The target was protein-L-isoaspartate O-methyltransferase from Salisediminibacterium halotolerans, a member of an enzyme family that repairs age-damaged proteins. The binding site was a patch of helices and loops, approached here by a nanobody.

Target sequence: MSKQIREHFQQLDRRLFMEKDQELAANDIPLSIGHGQTISQPTLVLNMTLALDLHPSQRVLEIGTGSGYQTAMISPFVKELYTVERIETLYQKAKKRFAKFGYENVFPIYADGSKGYEEKAPYDRIIVTAASEQIPEALISQLAPGGRMIIPIGTRRMQKLQQIDKDDNSNLTIETIEYVLFVPLKPSVEKD

Starting nanobody: QVQLVESGGGLVQAEGSLRLSCLVSGDILGSTILGWYRQAPGKQREFVARIVGSSFTMYADSVRGRFTISKDNSKKTLYLQMGSLQPEDTAVYYCRLSYAGVYWGQGTQVTVSS

Computed backbone of the complex, before any changes:
Amino acid sequence: MSKQIREHFQQLDRRLFMEKDQELAANDIPLSIGHGQTISQPTLVLNMTLALDLHPSQRVLEIGTGSGYQTAMISPFVKELYTVERIETLYQKAKKRFAKFGYENVFPIYADGSKGYEEKAPYDRIIVTAASEQIPEALISQLAPGGRMIIPIGTRRMQKLQQIDKDDNSNLTIETIEYVLFVPLKPSVEKD
Amino acid sequence: QVQLVESGGGLVQAEGSLRLSCLVSGDILGSTILGWYRQAPGKQREFVARIVGSSFTMYADSVRGRFTISKDNSKKTLYLQMGSLQPEDTAVYYCRLSYAGVYWGQGTQVTVSS
């Protein structure tokens, strides 16, 4: 799987998910997409995708659709991908991109992502692209037995990207992958 | 401009085999996802198989174990090897490419006689 994910990463053009600063798209840095949000650093997106341990039978939840760049890295390798965006303008733009690109297994949702998406729970994998100060209880409850969540935990000044594994007895194992800096996970929707 | 041209369809007996080919031409930017879809008379077009990168493959449950998707990058050709064919596999088969948009071939007819 990791070889195929790396091949997809090398071929996926970040410019497809940007409207401004496209000349900077190849640089390994986060870039603004408006609304206080960013399109993530490419190598961070790759590392988070690899850490998910993806399989073709999986149902995946993404919290924070953003530009849809992380979504596009995951969707080819899984059965279904539900992606939640709280900001209406970003949700609509990403929805249009997914339709244009033919991502048939991607289901964009305009909602408060801090509560997950209960309707399609449980999920084999959860990925969160916004920082939380504590592990969100709702997301843990929606994680399937044997499931994995990748989530940044910490304050706006220091965040640890954590891998959280849930066993068949609902016990959690937590490992730190790296230090990161994501926008905060907000418990609300935002209309523009 | 991207163009997809399927070939290899035809009439085959039940339990038989057939290999479809799809020649991919034109300029392609970014990642490509190649696949096969089919449409039987009176039905919606349905997913059959896809390949991502060099070797990651997915199949519809109805064809898993009987069909094999592959590609040859040097020939820019996508293949679908179909085995153990049944009358319900009768359909027009379409090659599909997805990257910055969705592209379809014109289709090739596969007819499986009982």
């Amino acid at each position: 799987m990791s070889k195929q994910i790396r091949e997809h990463f090398q071929q996926l053009d970040r410019r497809l998910f940007m409207e401004k600063d496209q000349e900077l798209a190849a640089n390994d840095i986060p870039l603004s997409i408006g609304h206080g949000q960013t399109i993530s650093q490419p190598t961070l997106v790759l590392n988070m995708t690899l850490a998910l341990d993806l399989h073709p039978s999986q149902r995946v939840l993404e919290i924070g659709t953003g530009s849809g760049y992380q979504t596009a890295m995951i969707s080819p390798f899984v059965k279904e991908l539900y992606t939640v965006e709280r900001i209406e303008t970003l949700y609509q733009k990403a929805k249009k991109r997914f339709a244009k690109f033919g991502y048939e297994n991607v289901f964009p949702i305009y909602a408060d992502g801090s509560k997950g998406y209960e309707e399609k729970a449980p999920y084999d994998r959860i990925i969160v692209t916004a920082a939380s100060e504590q592990i969100p209880e709702a997301l843990i409850s929606q994680l399937a037995p044997g499931g994995r969540m990748i989530i940044p935990i910490g304050t706006r000044r220091m965040q640890k990207l954590q891998q959280i594994d849930k066993d068949d007895n609902s016990n959690l194992t937590i490992e730190t992958i790296e230090y990161v800096l994501f926008v905060p996970l907000k418990p609300s929707v935002e209309k523009d | 401009q991207v163009q997809l041209v399927e070939s290899g369809g035809g009439l085959v007996q039940a339990e038989g085999s057939l290999r479809l080919s799809c020649l991919v031409s034109g300029d392609i930017l970014g990642s490509t996802i190649l696949g096969w879809y089919r449409q039987a008379p009176g039905k919606q077009r349905e997913f059959v198989a896809r390949i991502v990168g060099s070797s990651f493959t997915m199949y519809a449950d109805s064809v898993r174990g009987r069909f094999t998707i592959s590609k040859d990058n040097s020939k820019k050709t996508l293949y679908l090897q179909m085995g153990s064919l049944q009358p319900e596999d009768t359909a027009v088969y379409y090659c599909r490419l997805s990257y910055a948009g969705v592209y379809w071939g014109q289709g090739t007819q596969v007819t499986v006689s009982s």

Residues are numbered sequentially along each chain, without an antibody numbering scheme. On the target, the site took in a polar stretch near the N-terminus (Gln4, Glu7, His8, Gln11), a nonpolar group (Met1, Pro56, Pro76, Phe77), and a helix end running into a loop (Lys100, Phe101, Gly102, Glu104). All the structures and effects described here came from computer prediction, not from measurement.

The first trial was S31A, in the nanobody's CDR1. Ser31 hydrogen-bonded to the target's His8 and lay against Gln11, with a further bond between their backbones. The variant was expected to bind about as well as the start, which remained the working design. Ala31 made no lasting contact, suggesting that the serine's bonds added little overall.

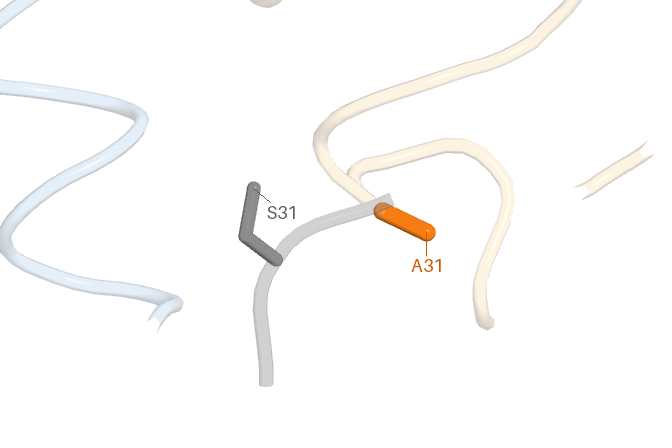
S31A, with the old binder laid onto the new pose, the old side chain in gray and the new in orange; target residues, blue in these close-ups, are too distant to appear here. Throughout, dashed lines are the polar contacts of just the one model drawn; a bond that most other predictions lack is treated as absent in the text.

S31T replaced the same serine, beside the target's His8 and Gln11, with a bulkier residue that also carries a hydroxyl. Predicted binding was essentially unchanged, and the mutation was not kept. Thr31 only grazed Gln11, while the binder's Met58 picked up the target's Val78. Position 31 appeared tolerant of small residues.

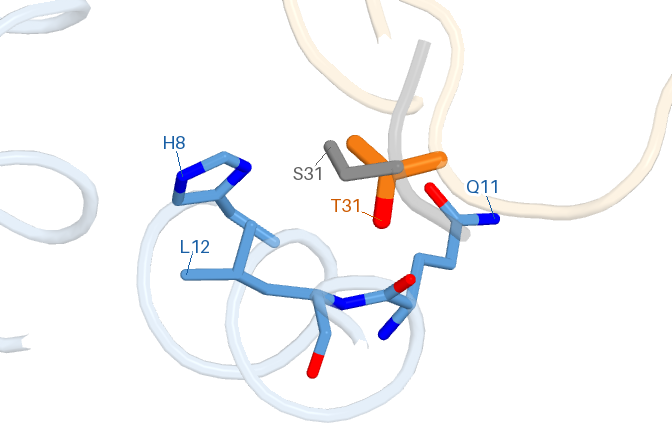
S31T with the target's His8, Gln11 and Leu12.

In CDR3, Y99S removed an aromatic ring from a residue that just brushed the target's Phe101. This variant was expected to be neither stronger nor weaker, so Tyr99 stayed. Serine kept the faint contact, and elsewhere the binder's Met58 and Arg96 settled against the target's Val78 and Gly102, respectively. The ring seemed to contribute little in this design.

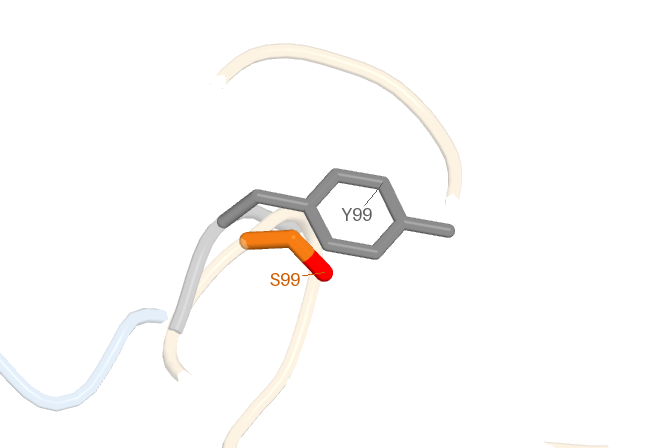
Y99S, with no target residue near enough to draw.

R50K changed the CDR2 arginine that hydrogen-bonded to the backbone of the target's Pro76. The result was expected to be a stronger binder and became the working design. Lys50 made the same bond, so the contacts did not explain the gain. Possibly its compact amine fitted beside that backbone more easily than arginine's broad guanidinium group.

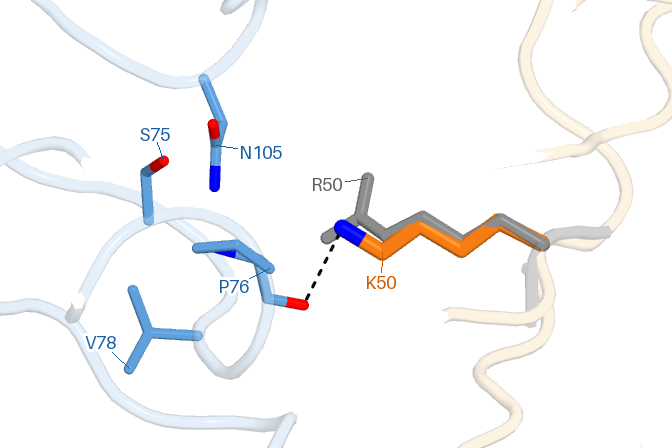
R50K with the target's Ser75, Pro76, Val78 and Asn105.

V102Y put a large aromatic residue in CDR3, where Val102 lightly touched the target's Lys100, Phe101 and Gly102. A much weaker binder was predicted, and valine stayed. Tyr102 packed against that whole stretch and the binder's Arg96 leaned on Gly102, but the binder's Ser98 lost its hydrogen bond to the Phe101 backbone. The extra bulk may have disturbed how the loop sat.

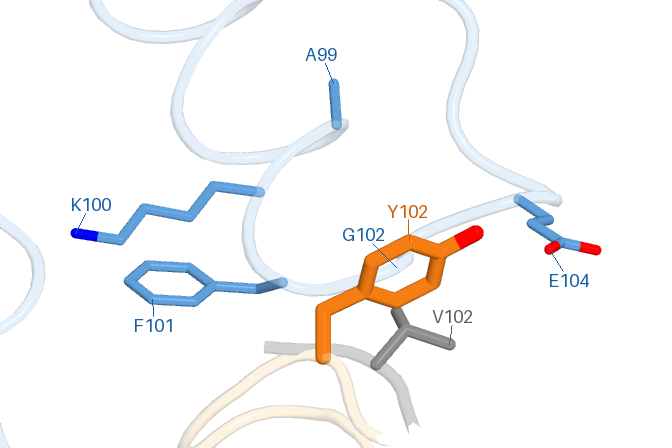
V102Y with the target's Ala99, Lys100, Phe101, Gly102 and Glu104.

Next came R96Y, also in CDR3. Arg96 formed a salt bridge with the target's Glu104 and a hydrogen bond to the backbone of its Gly102. The variant was expected to be a far weaker binder and was set aside. Tyr96 had no steady partner, although the binder's Val102 gained a backbone bond to the target's Lys100. A neutral ring presumably could not replace a long, positive side chain suited to both a carboxylate and a backbone carbonyl.

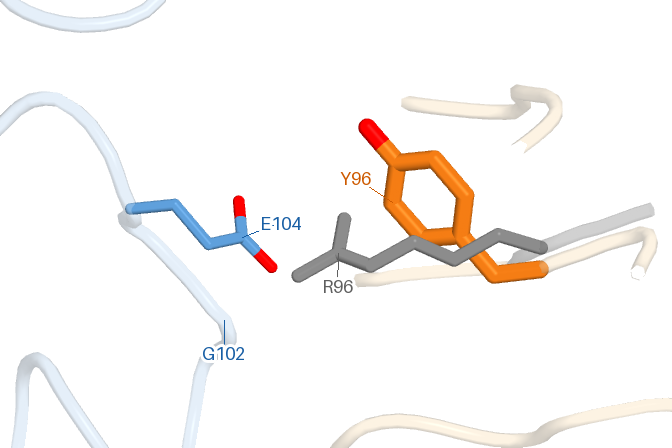
R96Y with the target's Gly102 and Glu104.

G101A added a methyl group to the binder's Gly101, a CDR3 residue at the fringe of the target's Lys100 and Phe101. Expected to be a stronger binder, this variant became the working design, now carrying R50K+G101A. Ala101 touched the same residues just as lightly. Since alanine allows fewer backbone conformations than glycine, it may have steadied the loop.

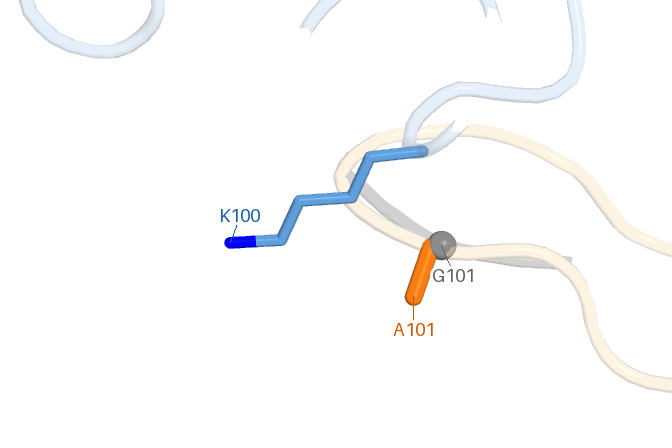
G101A with the target's Lys100.

F56L turned to CDR2, where the binder's Phe56 nestled against the target's Met1, Gln4, Pro56 and Phe77. Predicted binding fell sharply, and phenylalanine was retained. Leu56 kept these contacts except for Pro56. The binder's Met58 gained contact with Phe77, while its Lys50 lost the bond to Pro76. Leucine is hydrophobic too, so the site probably favored the size and flat shape of the ring.

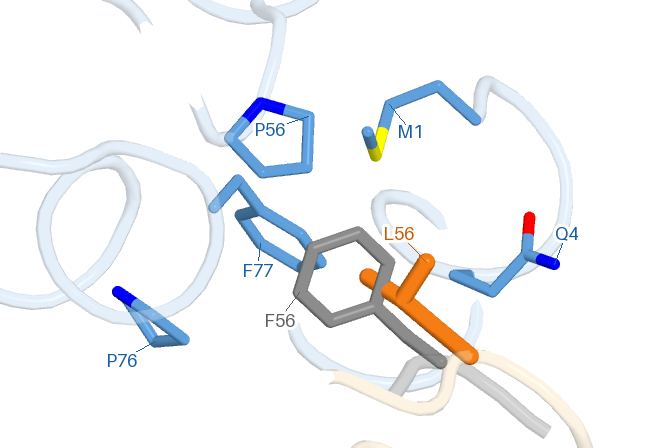
F56L with the target's Met1, Gln4, Pro56, Pro76 and Phe77.

F56T swapped that ring, with its largely nonpolar contacts, for a short side chain bearing a hydroxyl. This too was expected to be a much weaker binder and was dropped. The complex could not be modelled reliably, leaving no new contacts to interpret. Threonine was probably too small and polar to cover the patch.

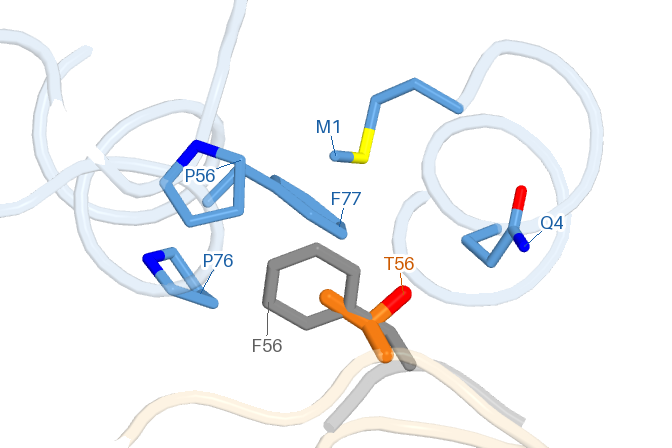
F56T with the target's Met1, Gln4, Pro56, Pro76 and Phe77.

S98A removed a hydroxyl from CDR3. In the current working design, Ser98 only skimmed the target's Phe101 and Gly102. The mutation made no appreciable difference to expected binding and was not adopted. Ala98 still brushed Phe101, and the hydroxyl appeared dispensable at this stage.

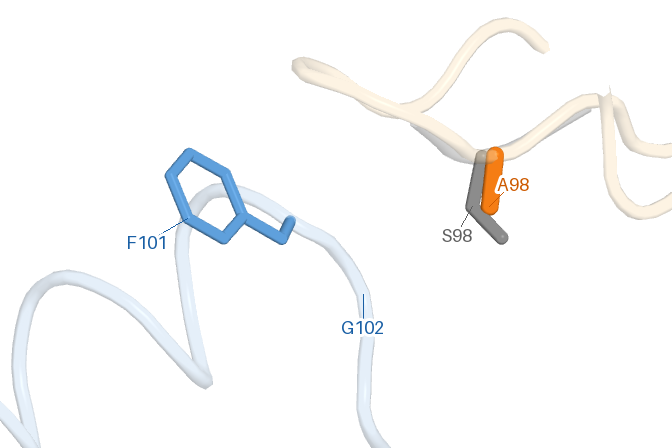
S98A with the target's Phe101 and Gly102.

L34V+S98A combined that change at the lightly touching Ser98 with a shorter side chain at Leu34, a CDR1 residue with no regular target contact. The pair was expected to give a weaker binder, so neither was kept. Val34 stayed clear of the target and Ala98 grazed Phe101. Because S98A alone had been neutral, L34V was the likelier cause, perhaps through looser packing within the nanobody.

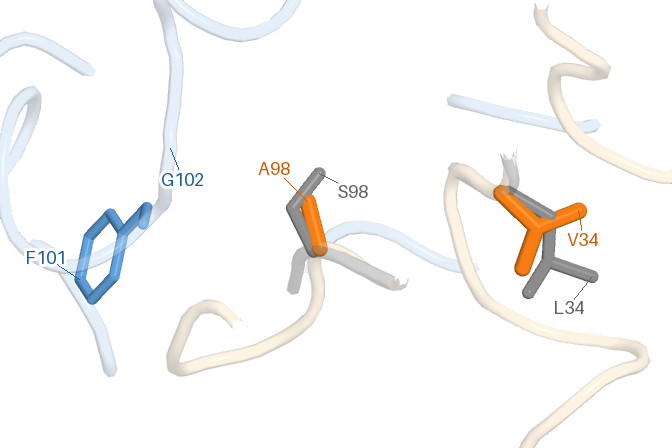
L34V+S98A with the target's Phe101 and Gly102.

R96T+V102W altered both the arginine that held the target's Glu104 and Gly102 and the valine that skirted its Lys100, Phe101 and Gly102. The prediction was for a weaker binder, and the working design stood. Thr96 made no steady contact, while Trp102 lay against Phe101, Gly102 and Glu104. Elsewhere, the binder's Thr32 took over from Ser31 against Gln11, and its Lys50 and Met58 packed against Pro76 and Phe77, respectively. The new packing may not have repaid the lost salt bridge, though the mutations' effects could not be separated.

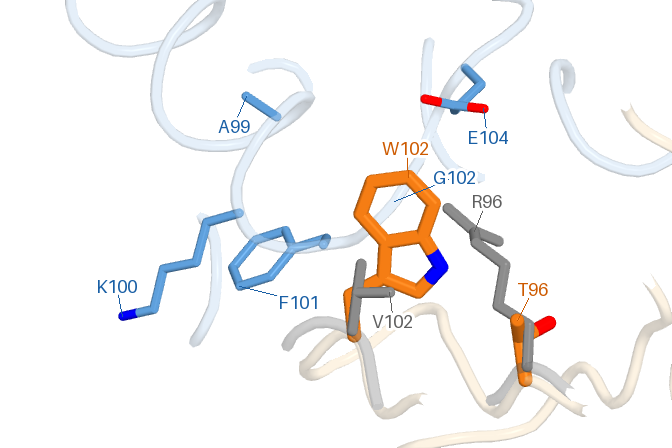
R96T+V102W with the target's Ala99, Lys100, Phe101, Gly102 and Glu104.

F56H offered a different aromatic ring in place of the phenylalanine resting on the target's Met1, Gln4, Pro56 and Phe77. The variant was expected to bind far more weakly and was discarded. No dependable binding arrangement emerged. Histidine is smaller and more polar, which suggested that aromaticity alone was not enough.

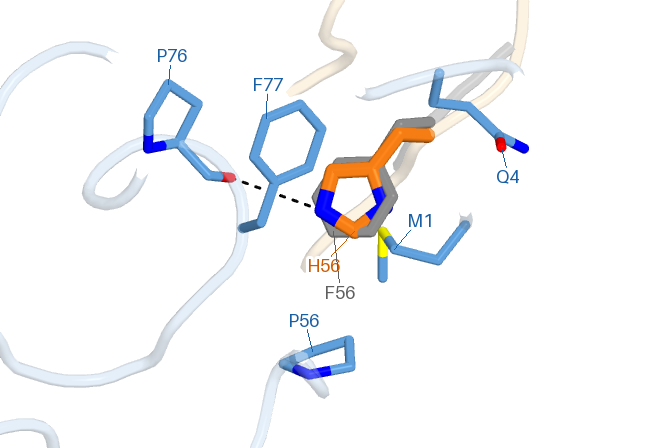
F56H with the target's Met1, Gln4, Pro56, Pro76 and Phe77.

F56G took the side chain away from that same target patch altogether. Again a much weaker binder was expected, and Phe56 stayed. The placement of the nanobody was too uncertain to read contacts from. Like the other replacements, glycine lacked the broad nonpolar face that seemed to anchor CDR2.

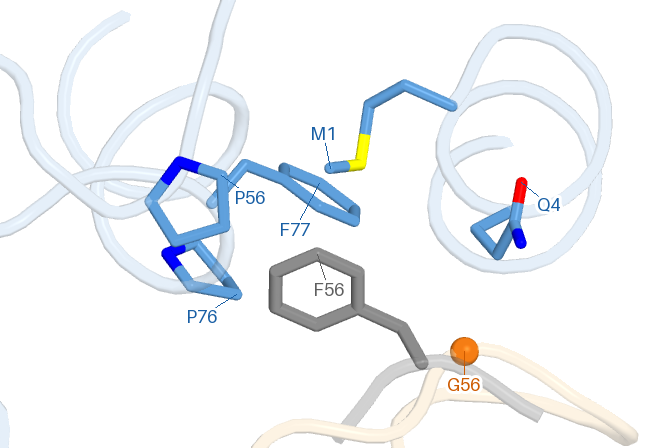
F56G with the target's Met1, Gln4, Pro56, Pro76 and Phe77.

S54K introduced a positive charge in CDR2, where Ser54 hydrogen-bonded to the target's Glu7 through both its backbone and its side chain. The variant was expected to be a weaker binder and was not carried forward. Lys54 lay against Glu7 without those bonds or a salt bridge. Serine's short reach probably suited the glutamate better than an opposite charge on a long, flexible arm.

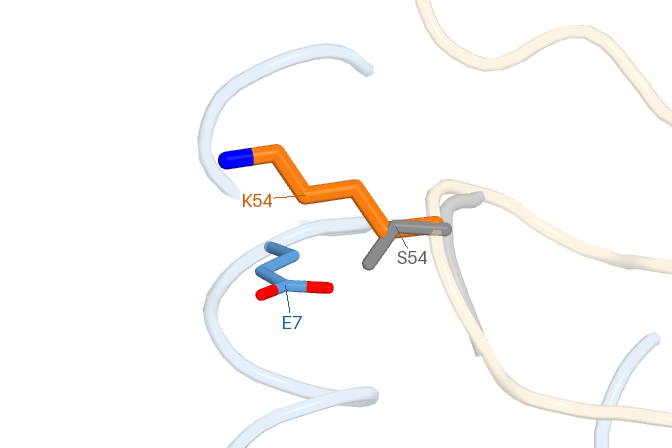
S54K with the target's Glu7.

V52N placed an amide in CDR2, where Val52 sat against the target's Pro76 and Phe77. Expected binding was far weaker, so valine remained. Asn52 hardly reached either residue. The binder's Ile33 and Lys50 lost their hold on Pro76, and its Ser54 lost the backbone bond to Glu7, although Ser54 now packed against Glu7 and Phe56 against Pro76. A polar group on this nonpolar surface seemed to unsettle its neighbors as well.

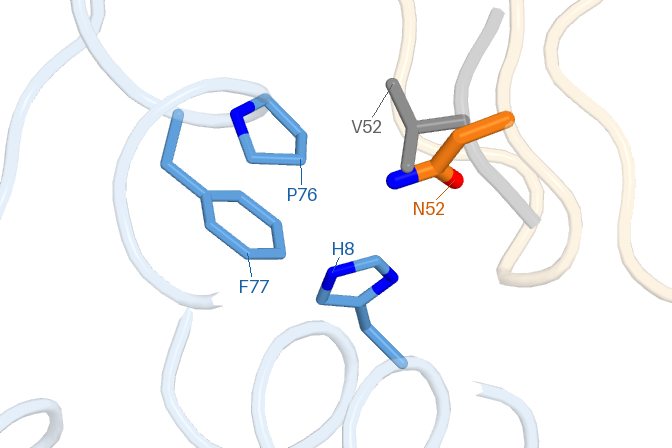
V52N with the target's His8, Pro76 and Phe77.

V102F returned to the binder's valine at the edge of the target's Lys100, Phe101 and Gly102. This variant was expected to be a much weaker binder and was passed over. Phe102 merely brushed Lys100 and Phe101. The binder's Tyr99 now bonded to the target's Ser75 and, along with Lys50, packed against Pro76, suggesting that CDR3 had shifted. As with tyrosine, a large ring appeared hard to accommodate.

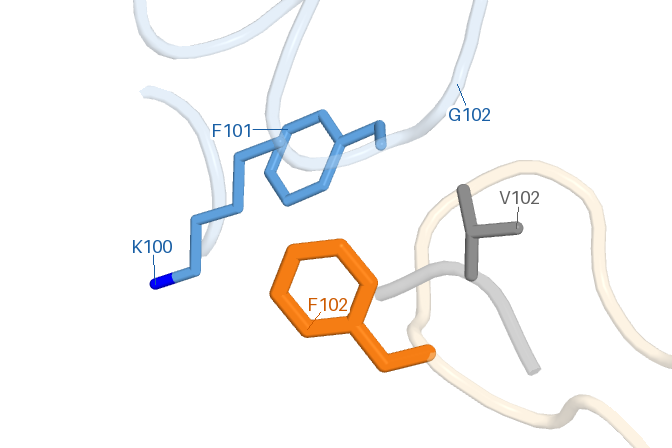
V102F with the target's Lys100, Phe101 and Gly102.

L29F+T32G changed Leu29 and Thr32 in CDR1, neither of which made steady contact with the target. Together they were expected to make a stronger binder, and this became the working design. The new residues did not engage the target either, and the binder's Ser31 and Phe56 lost their packing against the target's Gln11 and Pro56, respectively. The contacts offered no explanation. A reshaped CDR1 was one possibility, but neither mutation could be credited alone.

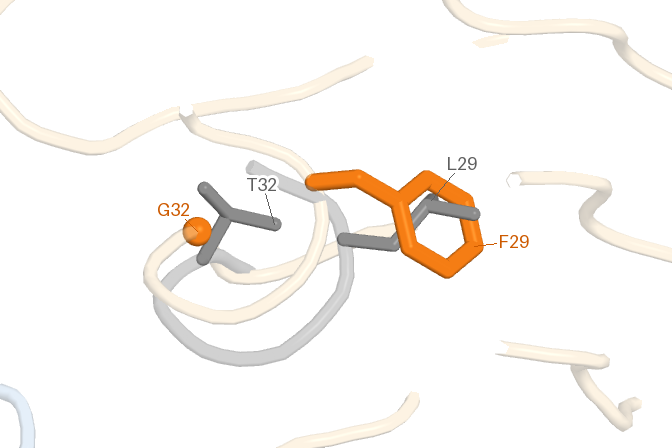
L29F+T32G, with no target residue close enough to show.

That design, L29F+T32G+R50K+G101A, was the best overall. It was expected to be a far stronger binder than the start, and its interface was modelled with confidence. The binder's Tyr99 now hydrogen-bonded to the backbones of the target's Gln11 and Asp13 and lay against Leu16, so the earlier neutral result for Y99S might no longer apply.

Final sequence: QVQLVESGGGLVQAEGSLRLSCLVSGDIFGSGILGWYRQAPGKQREFVAKIVGSSFTMYADSVRGRFTISKDNSKKTLYLQMGSLQPEDTAVYYCRLSYAAVYWGQGTQVTVSS

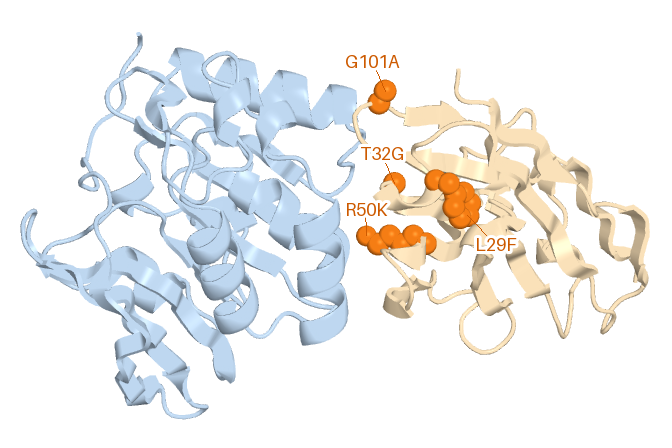
The final complex, with the target in pale blue, the binder in pale orange and the side chains that differ from the start as orange spheres.

For this target, the predictions favored a nonpolar center supplied by CDR2, with the binder's Phe56 against the target's Met1, Gln4 and Phe77, and its Val52 against Pro76 and Phe77. Around that center they favored well-placed polar groups on the binder: Arg96 for the target's Glu104 and Gly102, a short Ser54 for Glu7, and lysine over arginine at position 50 for the Pro76 backbone. The binder's Ile33, Tyr37, Ser55 and Met58 also lined the interface but were never varied.

Away from these anchors, the predictions favored alanine at binder position 101, the Phe29 and Gly32 pair, and keeping Leu34, perhaps all for the shape they gave the loops. They argued against smaller or more polar residues at binder position 56, an amide at 52, lysine at 54, loss of the arginine at 96, and large rings at 102, even where these added contacts.